The binder covers a mixed surface on an mRNA interferase from Eubacteriales: an exposed stretch of strand, the polar and charged loops around it, and a hydrophobic patch on the helix near the target's C terminus. The binder is a 93-residue minibinder that meets this surface mainly with its second and third helices.

Target sequence: MEKTQITKGDMFYADLGTNIGSEQNGTRPVIIIQNDIGNKYAQTAIIVPLTKIIANKVKQPTHCIISPTDNLKHYSVALTEQIRVIDKSRLKTKIGRLNDTQIKDLDKAIITALNLKG

Starting binder sequence: MSDAERRAREEREFNEAFRNFRREMKRKLGASDEQIEYHLRVLQRMKAEGAKPEAVRRRAAQTVRALVLFKEQMRLEAEAEGGEGGAARRARR

Computed backbone of the complex, before any changes:
């Protein structure tokens, strides 16, 4: 079976694990934030999970709002604090891809999380 | 091993995982205490919700590696010299 091509900004459903603990580890939507050199050569991908916006969600400066696109028909938030690497084999169905503005905004949110001084 | 001993061992393992995460964030990323706490809250939440120390260690490592790789990716893109600006390349996708 041919390997799935991935590009920065792609959205996939991914299997984030089977641990029943804190995160209910079923299939969840994620965004690929790894650049395309990494996407071509690495065995892993850098991802940020998405969750559906609910009425009581408090917006944070490091969260990035994602407008509905392609096969994800609701507003979502990218949870930059949940950034992690996963094996590419955990990426399942491609949902769609962010536009360039959304990719820029997400990079900015992650950079903000990285730039705080100690 | 008794249940009390098992819980004490697990508590030590959680504390070691959190301390190692803080050290890795500072050493590899130069992270501020605020940045560390931002990500550490996820790990502490996992413990509070019943995750085992191994799961917390695994997530901590996954997060540190993601941030290291992303930081390196940004550095390399900023240095890219093939006739294109690094900032412009980050914005194109």

At the start, binder helix 2 lies against the target's Thr62, Glu81 and Leu114. Helix 3 runs past target Ile83, Arg84 and Val85, and sets its own Phe70 among the target's Ile33, Ile110 and Ile111. Every structure, gain, loss and tie described here is a computed estimate, and none has been measured.

Each trial makes one mutation in the template, meaning the best binder so far, and is compared with it. A mutation is carried forward only if it improves on the template.

Q: Trial 1 puts R93A at the binder's C terminus. What does the mutation do?

A: The prediction hardly moves, and the starting design remains the template. Neither arginine nor alanine keeps a lasting contact with the target from this loop position.

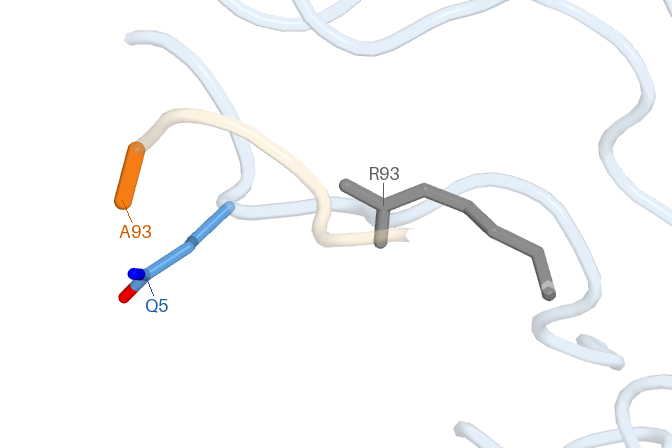
R93A near target Gln5, with the old binder laid onto the new pose, the old side chain in gray, the new one in orange and the target in blue. Each close-up shows one of several predicted models, with close polar atoms joined by dashes; the discussion ignores those that don't recur across predictions.

Q: How does H39Y, in helix 2, fare in trial 2?

A: It is expected to be a stronger binder and becomes the template. The histidine rests against target Glu81 and hydrogen-bonds to its backbone. Tyrosine gives up that bond but stays against Glu81, and it also reaches the target's Ile83 and Leu114. Covering these hydrophobic residues with a larger ring probably outweighs both the bond and the packing lost elsewhere, on target Ala113 and Lys117.

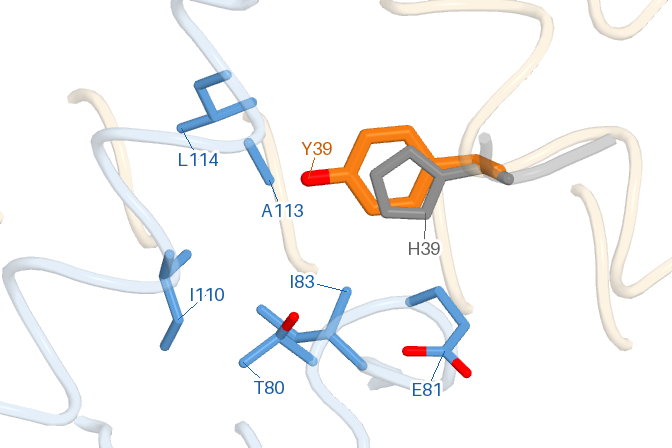
H39Y with target Glu81, Ile83, Leu114 and their neighbours.

Q: Trial 3 enlarges a side chain in helix 3 with A66V. What follows?

A: A large predicted loss follows, and alanine stays. Alanine sits against target Ile83 and Arg84, and valine adds the target's Ile46 and Val85. However, binder Gln62 loses its backbone hydrogen bond with target Val85, while binder Tyr39 and Val42 part from target Ile83 and Gln82, respectively. The branched side chain seems to prop the surfaces apart where there is room only for a methyl group.

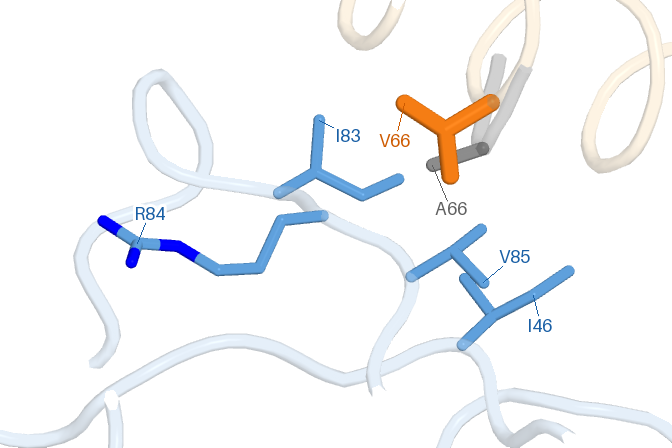
A66V with target Ile46, Ile83, Arg84 and Val85.

Q: What comes of removing a charge from helix 3 with R58N, in trial 4?

A: The design is about level with the template and is set aside. Arginine only grazes target Asn19, and asparagine has no stable partner, so there appears to be little to lose.

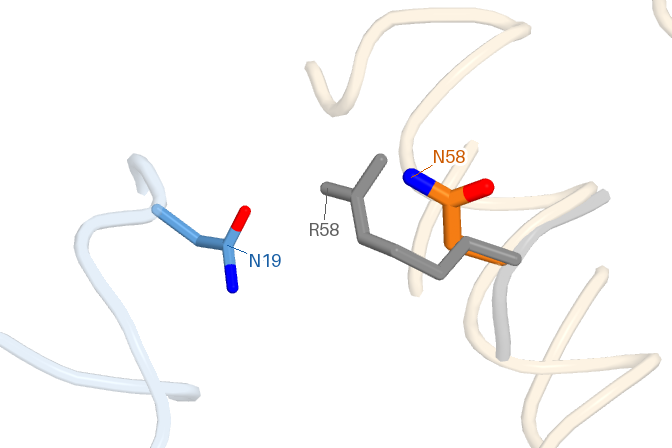
R58N beside target Asn19.

Q: Trial 5 places an acid in helix 3 with Q62E. How does it compare?

A: The modelled interaction is essentially unchanged, so glutamine stays. Both residues lie against target Val85 and share a backbone-to-backbone hydrogen bond with it. Glutamate adds a salt bridge to target Arg84, but the cost of drawing charged groups out of water may cancel that attraction.

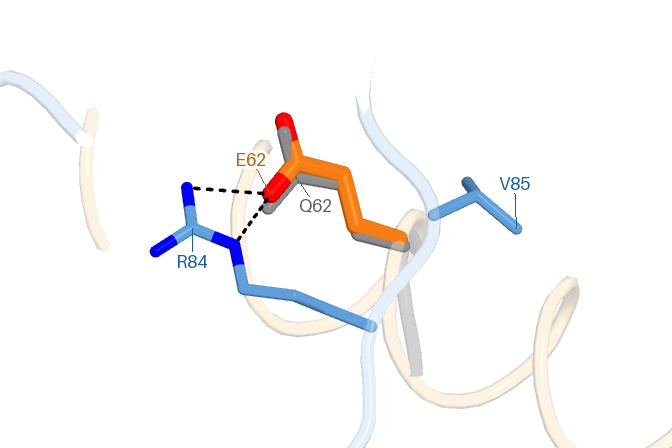
Q62E with target Arg84 and Val85.

Q: And E34Q, which neutralizes an acid in helix 2, in trial 6?

A: It is a near tie by the score and is not kept. Glutamate leans on Leu116 and Lys117 in the target's tail, whereas glutamine holds no persistent contact. Elsewhere, binder Arg45 gains a salt bridge with target Glu23. These changes may offset each other, or both may matter little.

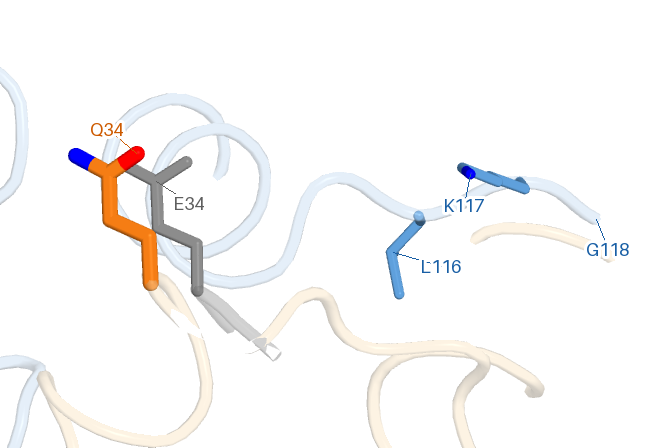
E34Q with target Leu116, Lys117 and Gly118.

Q: Trial 7 reverses a charge in helix 2 with E49K. What is the result?

A: There is no clear predicted gain or loss, and the template stands. Glutamate just brushes Gly21 and Ser22 in a target loop, and lysine settles on nothing, which suggests that this position is on the fringe of the site.

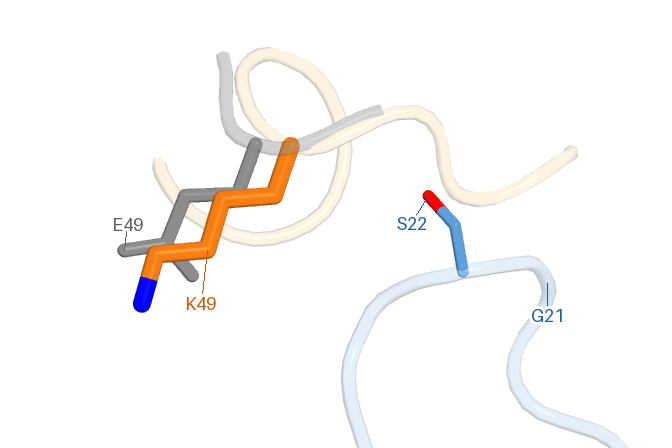
E49K near target Gly21 and Ser22.

Q: What happens in trial 8, when R65S shortens a side chain in helix 3?

A: Predicted binding stays about the same, and the mutation is dropped. Serine touches target Val85 as arginine does, so the long charged side chain seems dispensable. Binder Tyr39 also loses contact with target Ile83, at no evident cost.

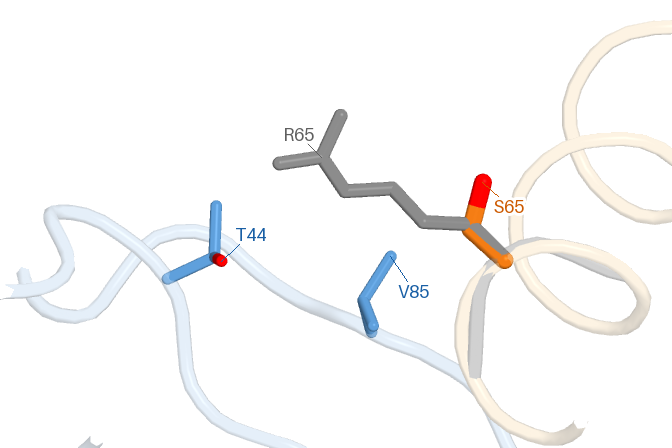
R65S with target Thr44 and Val85.

Q: Trial 9 trades a polar residue in helix 3 for a hydrophobic one, Q73V. How does it do?

A: It comes out behind in the prediction, so glutamine is retained. Glutamine hydrogen-bonds to the backbone of target Ile33 and Asn35 and lies along the target's Gln34 and Asn35. Valine, whose side chain cannot make such bonds, touches target Tyr41 instead. The missing bonds are the likely cause, and new contacts from binder Glu49 to target Ser22 and binder Leu76 to target Ile37 do not compensate.

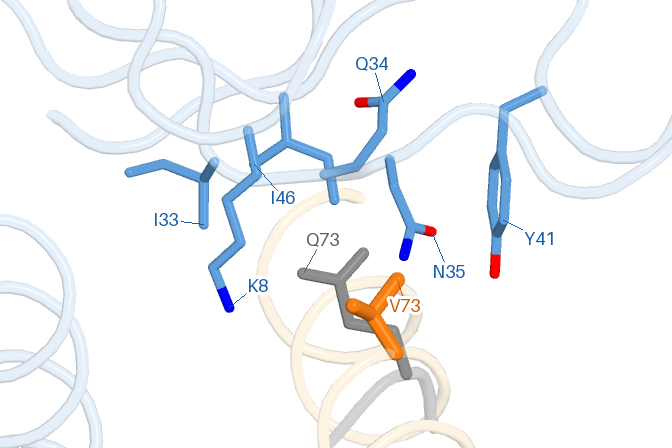
Q73V with target Ile33, Gln34, Asn35, Tyr41 and nearby residues.

Q: Where does E77T, a turn further along helix 3, leave the design in trial 10?

A: It is left about where it was by the score, with the template unchanged. Glutamate forms a salt bridge with target Lys8 but also sits near the negative charge of target Asp107. Threonine sheds both the attraction and the repulsion, which may balance. Binder Gln35 also picks up a contact with target Asn115.

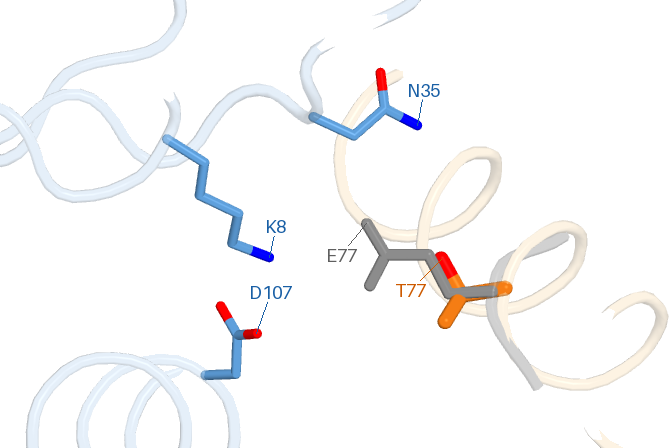
E77T with target Lys8, Asn35 and Asp107.

Q: Trial 11 flips a charge in helix 3 with R59E. Which way does the prediction go?

A: The modelled interaction gets weaker, and arginine stays. Binder Arg59 lies against target Arg84 despite their like charges. Glutamate keeps that contact and forms a salt bridge, which looks favorable and does not explain the loss. Binder Gln62 does stop packing against target Val85, so a shift along the strand may be involved.

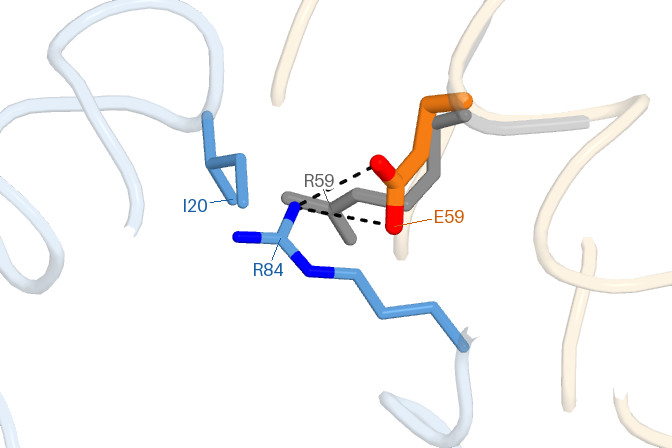
R59E with target Ile20 and Arg84.

Q: What does V42Y, an aromatic ring in helix 2, bring in trial 12?

A: This design is expected to be a weaker binder and is discarded. Valine fits against both Glu81 and Gln82 of the target, while tyrosine retains only Gln82. The ring may be too bulky to sit as closely against this loop.

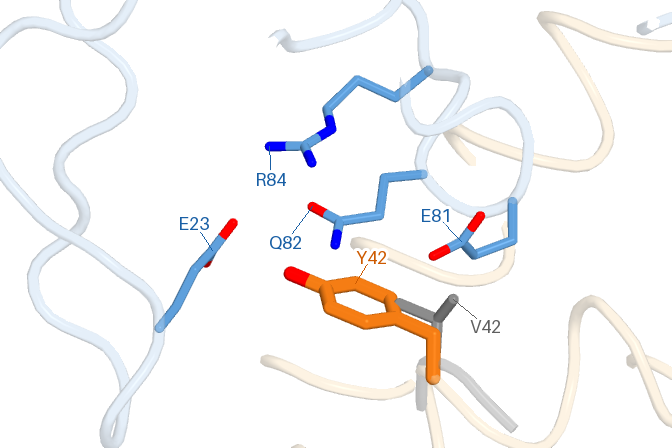
V42Y with target Glu23, Glu81, Gln82 and Arg84.

Q: Trial 13 returns to binder position 49 with E49Q. What changes?

A: Very little changes in the prediction, and glutamate remains. The faint contact with target Gly21 and Ser22 disappears, and binder Gln35 meets target Asn115. Negative, positive and neutral residues now all fare alike here, so charge appears unimportant.

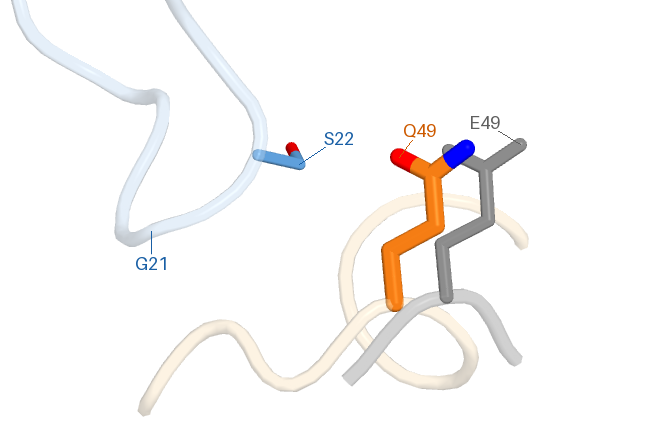
E49Q near target Gly21 and Ser22.

Q: How does R58K, which keeps a positive charge in helix 3, perform in trial 14?

A: It comes out neither ahead nor behind in the prediction and is not adopted. In place of arginine's glancing touch on target Asn19, lysine lies near the positive Arg90 of the target. Water may screen the repulsion at this edge of the interface.

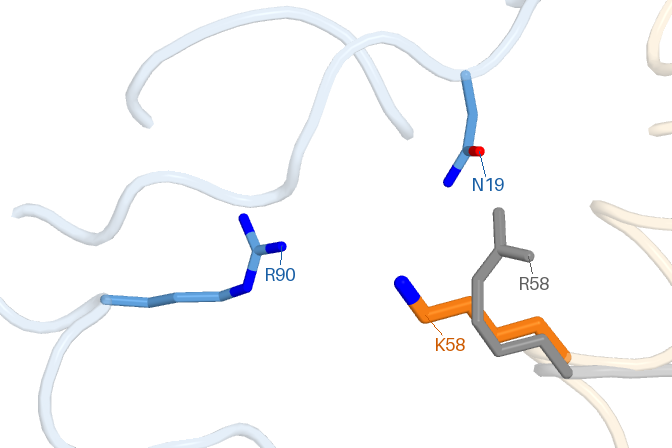
R58K with target Asn19 and Arg90.

Q: Trial 15 shortens an acid in helix 3 with E77D. What is the effect?

A: The effect on predicted binding is negligible, and the template holds. Aspartate hydrogen-bonds to target Asn35, leaving behind both the salt bridge to target Lys8 and the like charge of target Asp107. As with threonine, the design seems not to depend on that bridge.

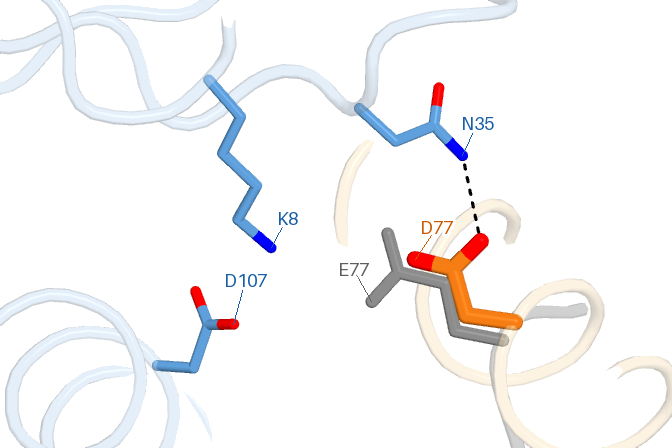
E77D with target Lys8, Asn35 and Asp107.

Q: What about Q62F, an aromatic residue in helix 3, in trial 16?

A: The two designs are roughly equal by the score, so glutamine is kept. Phenylalanine preserves the packing and the hydrogen bond with target Val85. Because that bond joins two backbones, it needs no polar side chain.

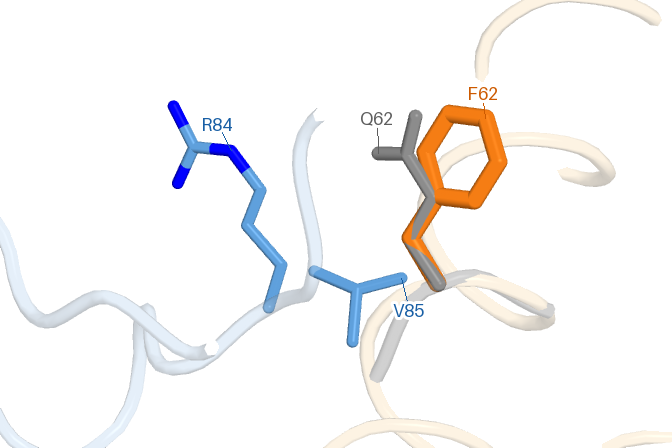
Q62F with target Arg84 and Val85.

Q: Trial 17 gives the same position a positive charge, Q62R. How does that turn out?

A: The modelled interaction is much as before, and the mutation is left out. Arginine keeps the same hold on target Val85 while approaching the like-charged target Arg90, and binder Gln35 gains a contact with target Asn115. The Val85 contacts common to every residue tried here probably matter more than charge.

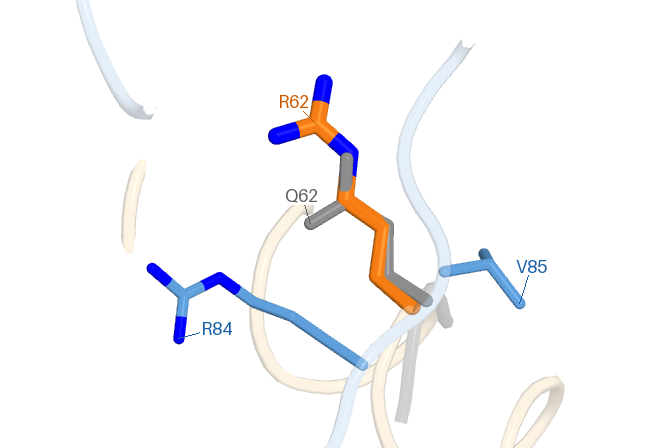
Q62R with target Arg84 and Val85.

Q: In trial 18, Y38P puts a proline in helix 2. How does the design respond?

A: It is superior by the score and becomes the template, carrying H39Y with it. Tyrosine hydrogen-bonds to target Thr62, Thr80 and Glu81, and its packing extends to target Ala113 and Leu116. Proline only rests on Thr62, and binder Gln35 also loses a hydrogen bond to the backbone of target Leu114. The contacts do not account for the gain. Perhaps removing the bulky ring lets the helix settle more comfortably, though proline usually strains a helix.

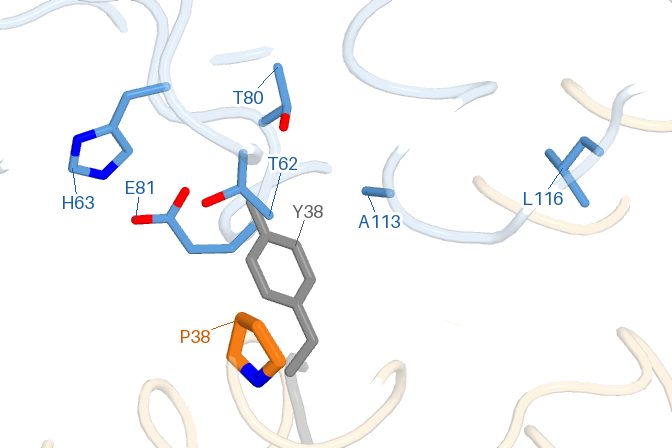
Y38P with target Thr62, His63, Thr80, Glu81, Ala113 and Leu116.

Q: Trial 19 replaces the neighbouring ring with an acid, Y39E. What does that do?

A: The design is far inferior by the score, and tyrosine stays. In the template, tyrosine lies against target Glu81 and Leu114. With glutamate the binder adopts a different pose, in which the new residue touches target Val85 and hydrogen-bonds to its backbone. An acid is probably a poor match for the original site, between another acid and a hydrophobic side chain.

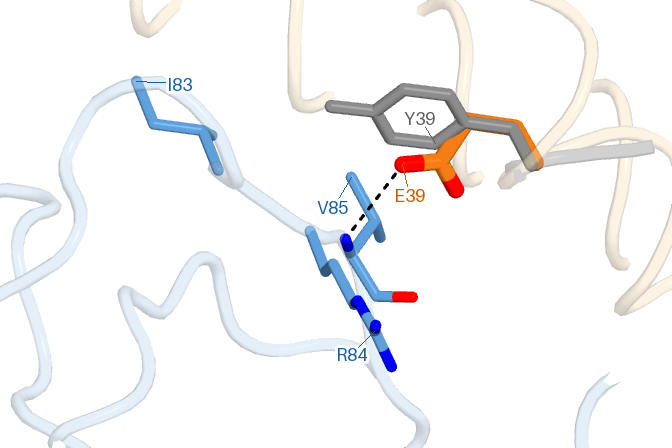
Y39E with target Ile83, Arg84 and Val85, the old binder laid onto the new pose.

Q: Which design is best overall?

A: The one carrying H39Y and Y38P. It comes out far ahead of the starting design in the prediction, and its interface is modelled with confidence.

Final binder sequence: MSDAERRAREEREFNEAFRNFRREMKRKLGASDEQIEPYLRVLQRMKAEGAKPEAVRRRAAQTVRALVLFKEQMRLEAEAEGGEGGAARRARR

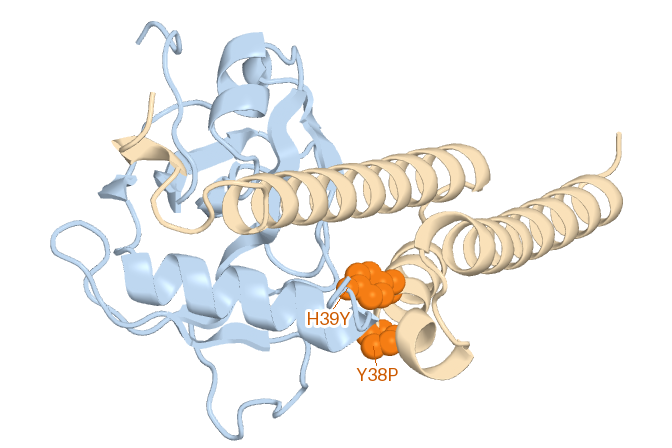
The whole final complex, with the target in pale blue, the binder in pale orange and the side chains changed by Y38P and H39Y as orange spheres.

Q: What does this target want from a binder?

A: On binder helix 2, the predictions favor tyrosine at 39, spanning target Glu81 and Leu114, with compact residues nearby: proline at 38 against target Thr62 and valine at 42 against target Glu81 and Gln82. On helix 3, they favor a very small residue at 66, facing target Ile83 and Arg84, a side chain at 73 that can hydrogen-bond to the target's backbone, and arginine over glutamate at 59.

The backbone bond from binder position 62 to target Val85 appears worth preserving, and it tolerates varied side chains. Binder Leu67, Leu69, Phe70 and Met74 cover hydrophobic target surface, and binder Thr63 bonds to the backbone of target Ile83, although no trial tests these residues. Binder positions 34, 49, 58, 65, 77 and 93 accept the mutations tried with little predicted effect.

The predictions argue most strongly against an acid at binder position 39 and added bulk at 66, and also against a large ring at 42 or a short hydrophobic residue at 73. New salt bridges to target Arg84 bring no predicted gain, so on this surface a close fit and hydrogen bonds to the target's backbone appear to count for more than matching charges.